The binder, a helical miniprotein of 92 residues, covered a surface of helix, strand and loop on a CDI immunity protein domain-containing protein from Pseudomonadota. That surface ran from a helix bearing mixed charges, across a glycine-containing stretch, to a region rich in acidic side chains.

Target sequence: MDFAITLENRLFPVQAFFNAMPARSFLEALKNVAKGIGAGFNDAVCEFPDELDEDEEKFTGVKFYIFNEELIVSNADFVMHLKDVCRLYTQTNPDDSARVKQALDDVISKLDVKQRA

Starting binder: SENKELLEAMIKYVEMAIEIISDEELKEELAEILERLKEKLENGEYEIETLRAIFREIQNIANESDDVIVLENEDEEFRRVWRRIRRLLRQQ

Predicted structure:
């Protein structure tokens, strides 16, 4: 990305994933996430339960890993981080604002994340 | 045998990537790696750390091409091969 995020040390796999993502890949990756499809950039990977084969160990949430470091975050925490990344992306790519908003809404709907008033 | 399965899946991945990548330099880099993988298969060389390093090389090249991201979304077989490689690498 044209910007870097900084998260807590325990969230390094999440930080590594978004920082490794090329800006030109963001909209397509976001559309994929709305379908439950992850991505990988360098050694940083994001996976969703929807991608699992029948013989794979099931998990709830969103899985991030880099090298040997693995982390599963809740759908709500993922959406929280994704909203921050979307905001930063839109600041540097304002022409994409409507497409980003639509794709983010689709992700929130897909992951069934409650939006509290 | 699991390591042989991994090597075979990596060969399949590279063959599919070469078919769709438009950048001739990236295709040439992958073609050289493909020849290395085929030689290892013929010689029965399945050392996991070697295969892990080669897959990292493949991923670095593939991530320079937008064509691979498109294929992951539009070709179920390609994505399945990619996920199988990652699963086999993680089981080691």

All structures and binding outcomes described here came from computational prediction, and none was measured.

At the start, the binder's helix 5 laid R79, W82, R83, R86, R87 and R90 against the target. From helix 4, D66 paired with target R24 and N73 hydrogen-bonded to target E28 and N32, while R56 on helix 3 paired with target D43.

## Variant 1: R87K/R90K

Once R87K/R90K was in the sequence, predicted affinity was about unchanged. Binder R87 had formed salt bridges with target D53 and E56, and R90 with target E70. Lysine keeps the charge, but this variant could not be placed reliably, so its contacts were uncertain. The starting design remained the running best.

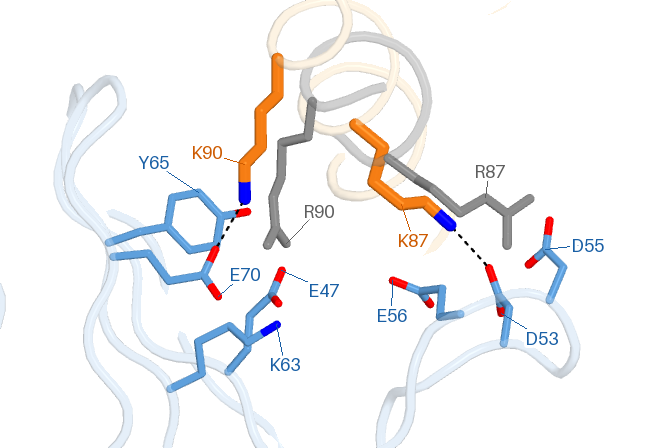
R87K/R90K near target D53, E56, Y65 and E70, with old side chains in gray, new ones in orange and target residues in blue. The close-ups each come from a single predicted structure, whose polar contacts are dashed; the text counts only contacts that most of the models share.

## Variant 2: R90K

Evaluated alone, R90K was predicted to bind about as tightly as the running best. The arginine had rested on target Y65 and paired with E70, whereas the lysine only grazed them. The binder shifted, and its N73 found new contacts at target A39 and G40, perhaps compensating. The edit was not kept.

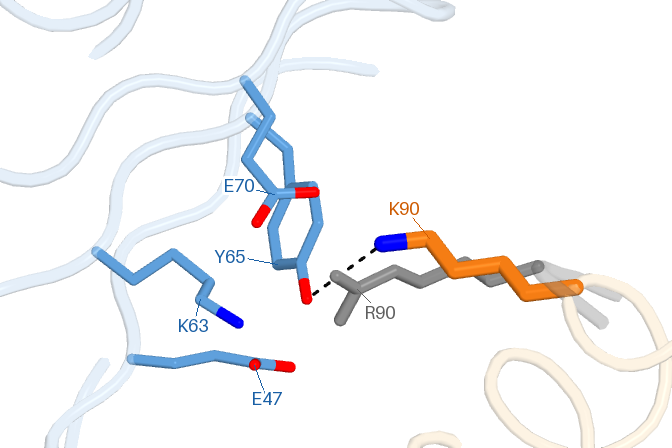
R90K with target E47, K63, Y65 and E70.

## Variant 3: E72Y/R87K

E72Y/R87K, applied to this binder, yielded far tighter predicted binding. On helix 4, E72 had made no lasting contact, but the tyrosine lay against target I37 and hydrogen-bonded to the G38 backbone. An aromatic ring with a polar tip suits a hydrophobic side chain beside exposed backbone. K87 kept the salt bridge to target E56 but not D53. The tyrosine seemed the likelier contributor, although it was never tested alone. This became the running best.

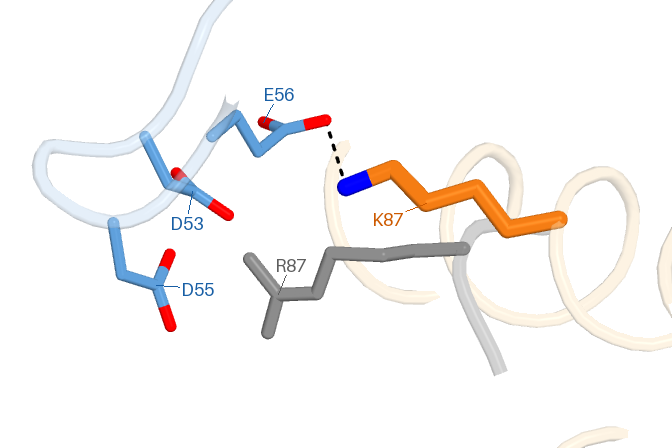
R87K with target D53, D55 and E56.

## Variant 4: N63Q/R90K

The sequence containing N63Q/R90K was predicted to bind more loosely. On helix 3, N63 had only brushed target R24, and the glutamine settled against target N42. K90 kept the E70 salt bridge but lost the arginine's contacts with Y65 and the F67 backbone. The binder also moved, taking its Y72 off target I37, which may have contributed to the loss. The pair was dropped.

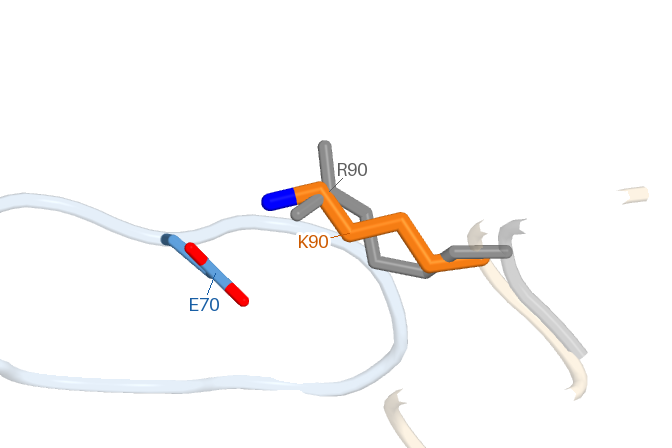
R90K with target E70, the old binder superposed on the new pose.

## Variant 5: N73S

With N73S in place, predicted affinity was higher. The serine preserved the asparagine's hydrogen bonds to target E28 and N32 and also fitted against E28. Nearby, binder I69 met E28, while D66 and the E64 backbone engaged target R24. The shorter side chain plausibly let helix 4 sit closer to the target helix. This became the running best.

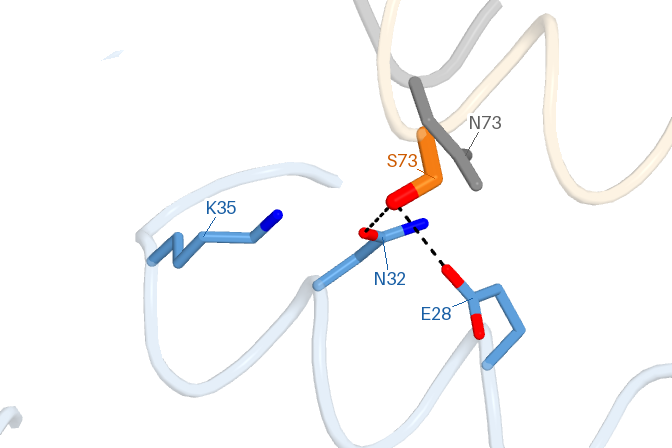
N73S with target E28, N32 and K35.

## Variant 6: R56H/E64A

Next came R56H/E64A, a far looser binder than the running best in the prediction. Histidine, shorter and mostly neutral, lost the salt bridge from binder R56 to target D43. A64 only skimmed target R24, to which the E64 backbone had hydrogen-bonded. The lost charge pair was a plausible cause, but the edits were not separated, and neither was kept.

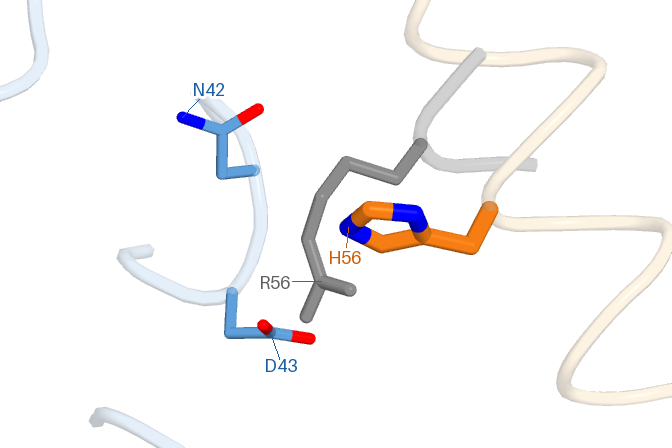
R56H with target N42 and D43.

## Variant 7: R83K/R86L

R83K/R86L yielded a far looser predicted binder. Binder R83 had bridged target E47 and E56 and hydrogen-bonded to the E51 backbone, while R86 lay on V45 and bonded to the N42 backbone. Lysine offers fewer hydrogen-bond donors than arginine, and the leucine side chain none. With no trustworthy pose, however, the new contacts could not be read. The pair was discarded.

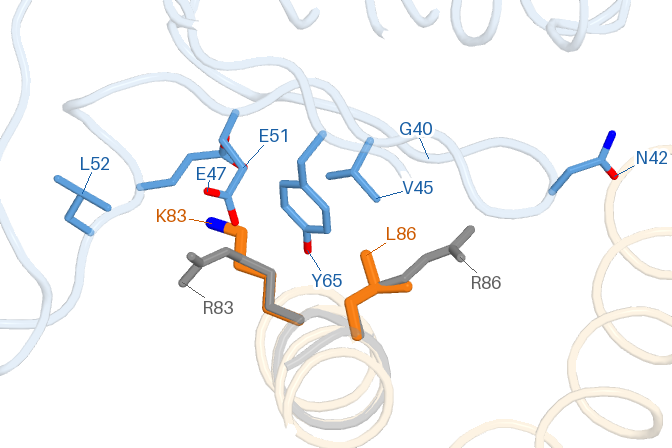
R83K/R86L laid onto the earlier design's pose, with target N42, V45, E47 and E51.

## Variant 8: N63L/K87D

The sequence containing N63L/K87D bound far more loosely in the model. Binder N63 had made only glancing contacts, while K87 paired with target D53 in the running best. Aspartate would put a negative charge beside D53 and E56, so repulsion was a reasonable suspect, though the pose was uncertain and the leucine may have shared the blame. Neither edit was retained.

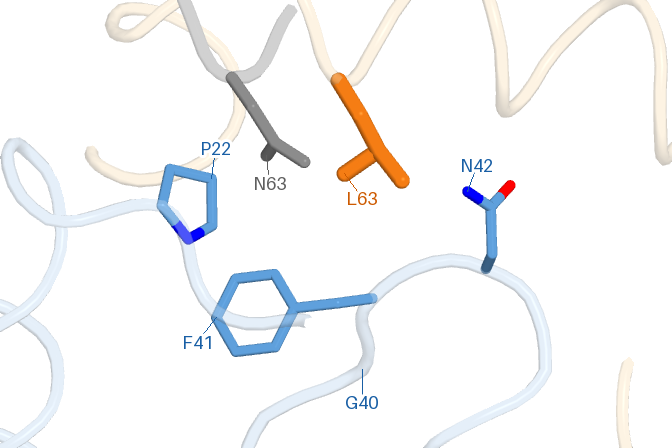
N63L with target P22, G40, F41 and N42.

## Variant 9: R86F

Once R86F was introduced, predicted affinity was far lower. The ring pressed against target D43, V45 and Y65 but could not replace the arginine's hydrogen bond to the N42 backbone. Binder Y72 also lost its bond to target G38, and W82 moved from target A39 to V45. A bulky, uncharged ring beside an aspartate apparently suited the site poorly, and R86 stayed.

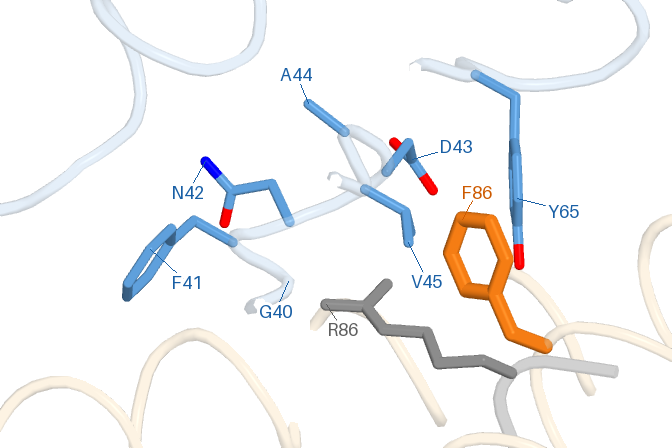
R86F with target N42, D43, V45 and Y65.

## Variant 10: R56T/E64Q

Under evaluation here was R56T/E64Q, which was predicted to bind more loosely than the running best. Threonine made no lasting contact in place of the salt bridge to target D43, and Q64 lost the backbone hydrogen bond to target R24. These were the same losses as in variant 6, again inseparable. The pair was set aside.

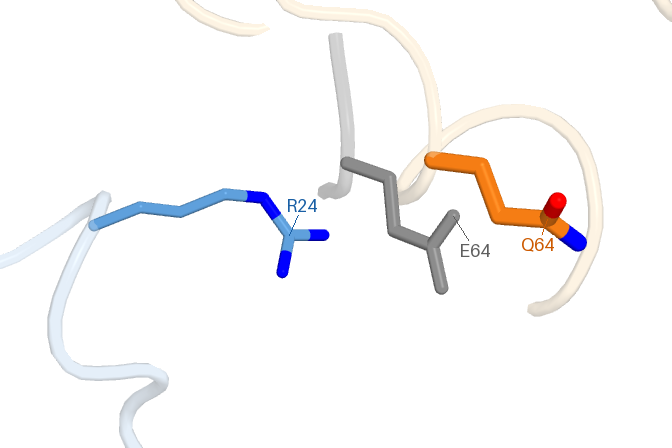
E64Q with target R24.

## Variant 11: L7V/R90K

L7V/R90K, applied to the running best, gave tighter predicted binding. Position 7, on helix 1, had no steady contact with the target before or after. K90 did what the arginine had done, lying on target Y65 and pairing with E70, close to the like-charged K63. The contacts did not explain the gain. Both edits were carried forward.

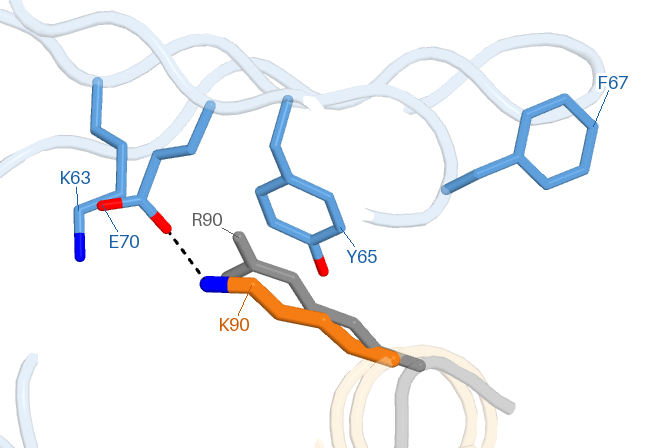
R90K with target K63, Y65, F67 and E70.

## Variant 12: K90F

The sequence containing K90F was predicted to bind far more loosely. Phenylalanine met target F67 but gave up Y65 and the E70 salt bridge, and binder Y72 came off target I37. Relief from the nearby positive charge of target K63 evidently did not cover those losses. K90 stayed.

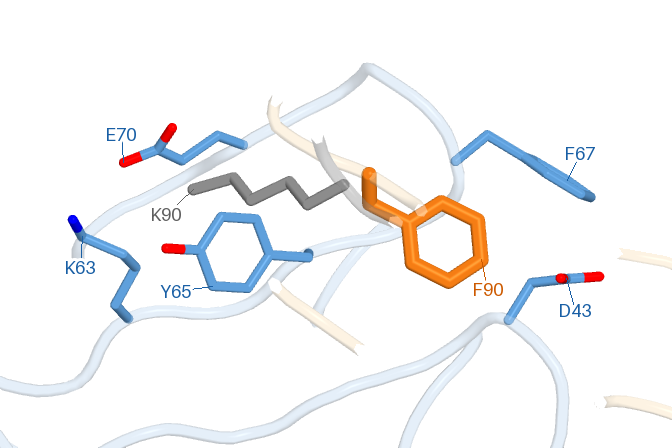
K90F with target K63, Y65, F67 and E70.

## Variant 13: R56N/R83H

With R56N/R83H in the sequence, predicted affinity was lower. N56 touched target N42 but lost the salt bridge to D43. H83 still contacted and hydrogen-bonded to target E51, but no longer paired with E47 or E56. Both edits removed positive charge facing acidic residues, which probably explained the decline. Neither was kept.

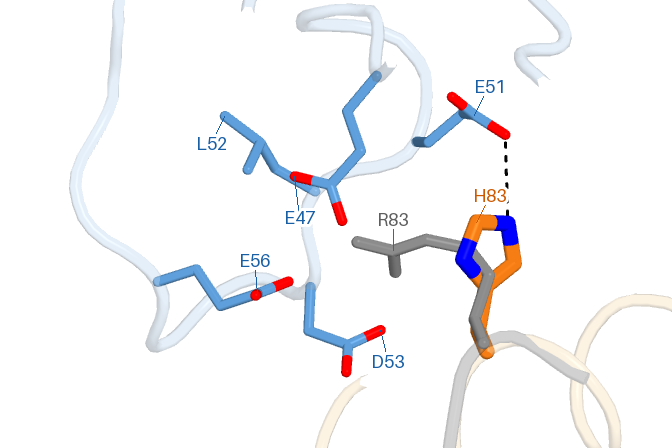
R83H with target E47, E51 and E56.

## Variant 14: K90I

When K90I was evaluated, it came out as a looser predicted binder than the running best. Isoleucine kept the contact with target Y65 but lost the E70 salt bridge, with no changes noted elsewhere. Together with K90F, this suggested that hydrophobic contact could not replace the charge at this position. The lysine was retained.

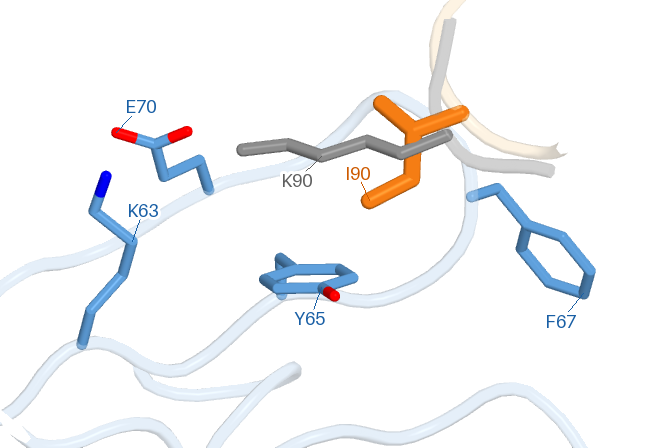
K90I with target K63, Y65, F67 and E70.

## Variant 15: E64M/R86N

E64M/R86N yielded looser predicted binding. M64, like the glutamate in the running best, hardly reached target R24. N86 stayed on target V45 but lost the arginine's contacts with G40 and the N42 backbone, and binder I69 left target R24. Polarity without arginine's length and charge seemed insufficient, although the methionine could have contributed. The pair was dropped.

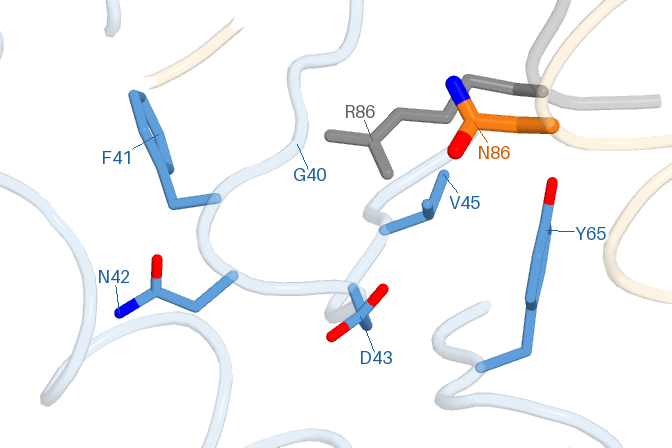
R86N with target G40, N42 and V45.

## Variant 16: V14A/N63Q

The sequence containing V14A/N63Q was predicted to bind more tightly. Position 14, on helix 1, made no steady target contact in either form. Where N63 had only brushed the surface, the longer glutamine hydrogen-bonded to the target G40 backbone and lay against F41. Binder Q59 and N60 also gained hydrogen bonds to target N42. Glutamine had sat differently in variant 4, so any benefit probably depended on its surroundings, and V14A could not be excluded as a cause. Both edits were kept.

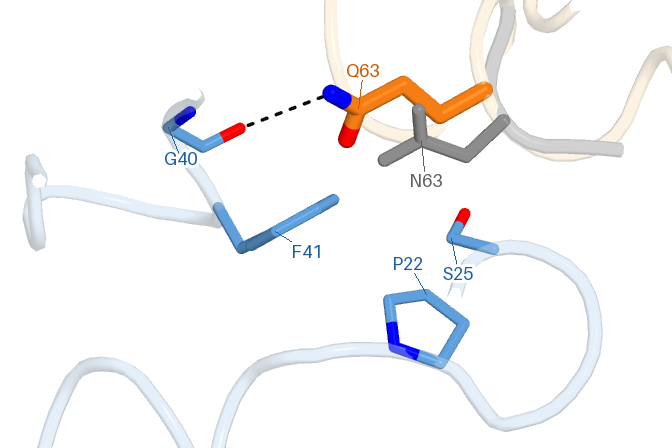
N63Q with target P22, S25, G40 and F41.

## What the target wants

Variant 16 was the best design overall, carrying L7V/V14A/N63Q/E72Y/N73S/R87K/R90K. It was predicted to bind far more tightly than the start, with a confidently modelled interface.

Final binder: SENKELVEAMIKYAEMAIEIISDEELKEELAEILERLKEKLENGEYEIETLRAIFREIQNIAQESDDVIVLYSEDEEFRRVWRRIRKLLKQQ

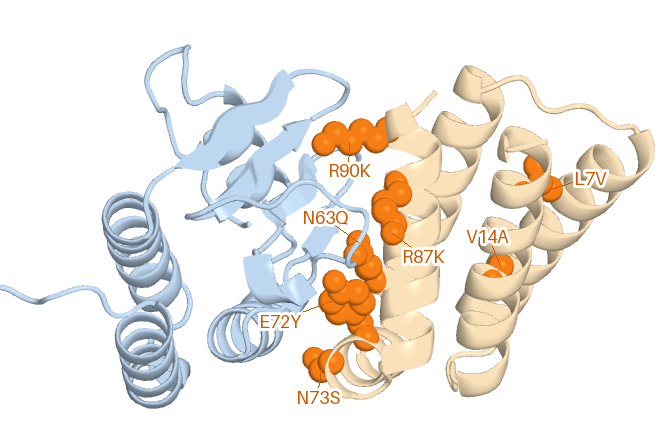
The final complex, with the target in pale blue, the binder in pale orange and side chains that differ from the start as orange spheres.

The predictions favored long, positive side chains facing the target's acids: binder R56 at D43, R83 at E47 and E56, K87 at D53 and E56, and K90 at E70. Either arginine or lysine served at 87 and 90, while arginine remained the choice at 86, over target V45.

Between the charged sites, they favored aromatic residues over the target's I37 to G40 stretch, supplied by binder Y72 and W82. The best design also had a small hydrogen-bonding serine at 73 against target E28 and N32, and a glutamine at 63 reaching the target G40 backbone, though that came with a second edit.

They disfavored phenylalanine at 86 and hydrophobic residues at 90. Paired edits also argued, less directly, against an acid at 87 and against replacing R56, R83 or E64. On this surface, added hydrophobic contact did not make up in the predictions for a lost positive charge.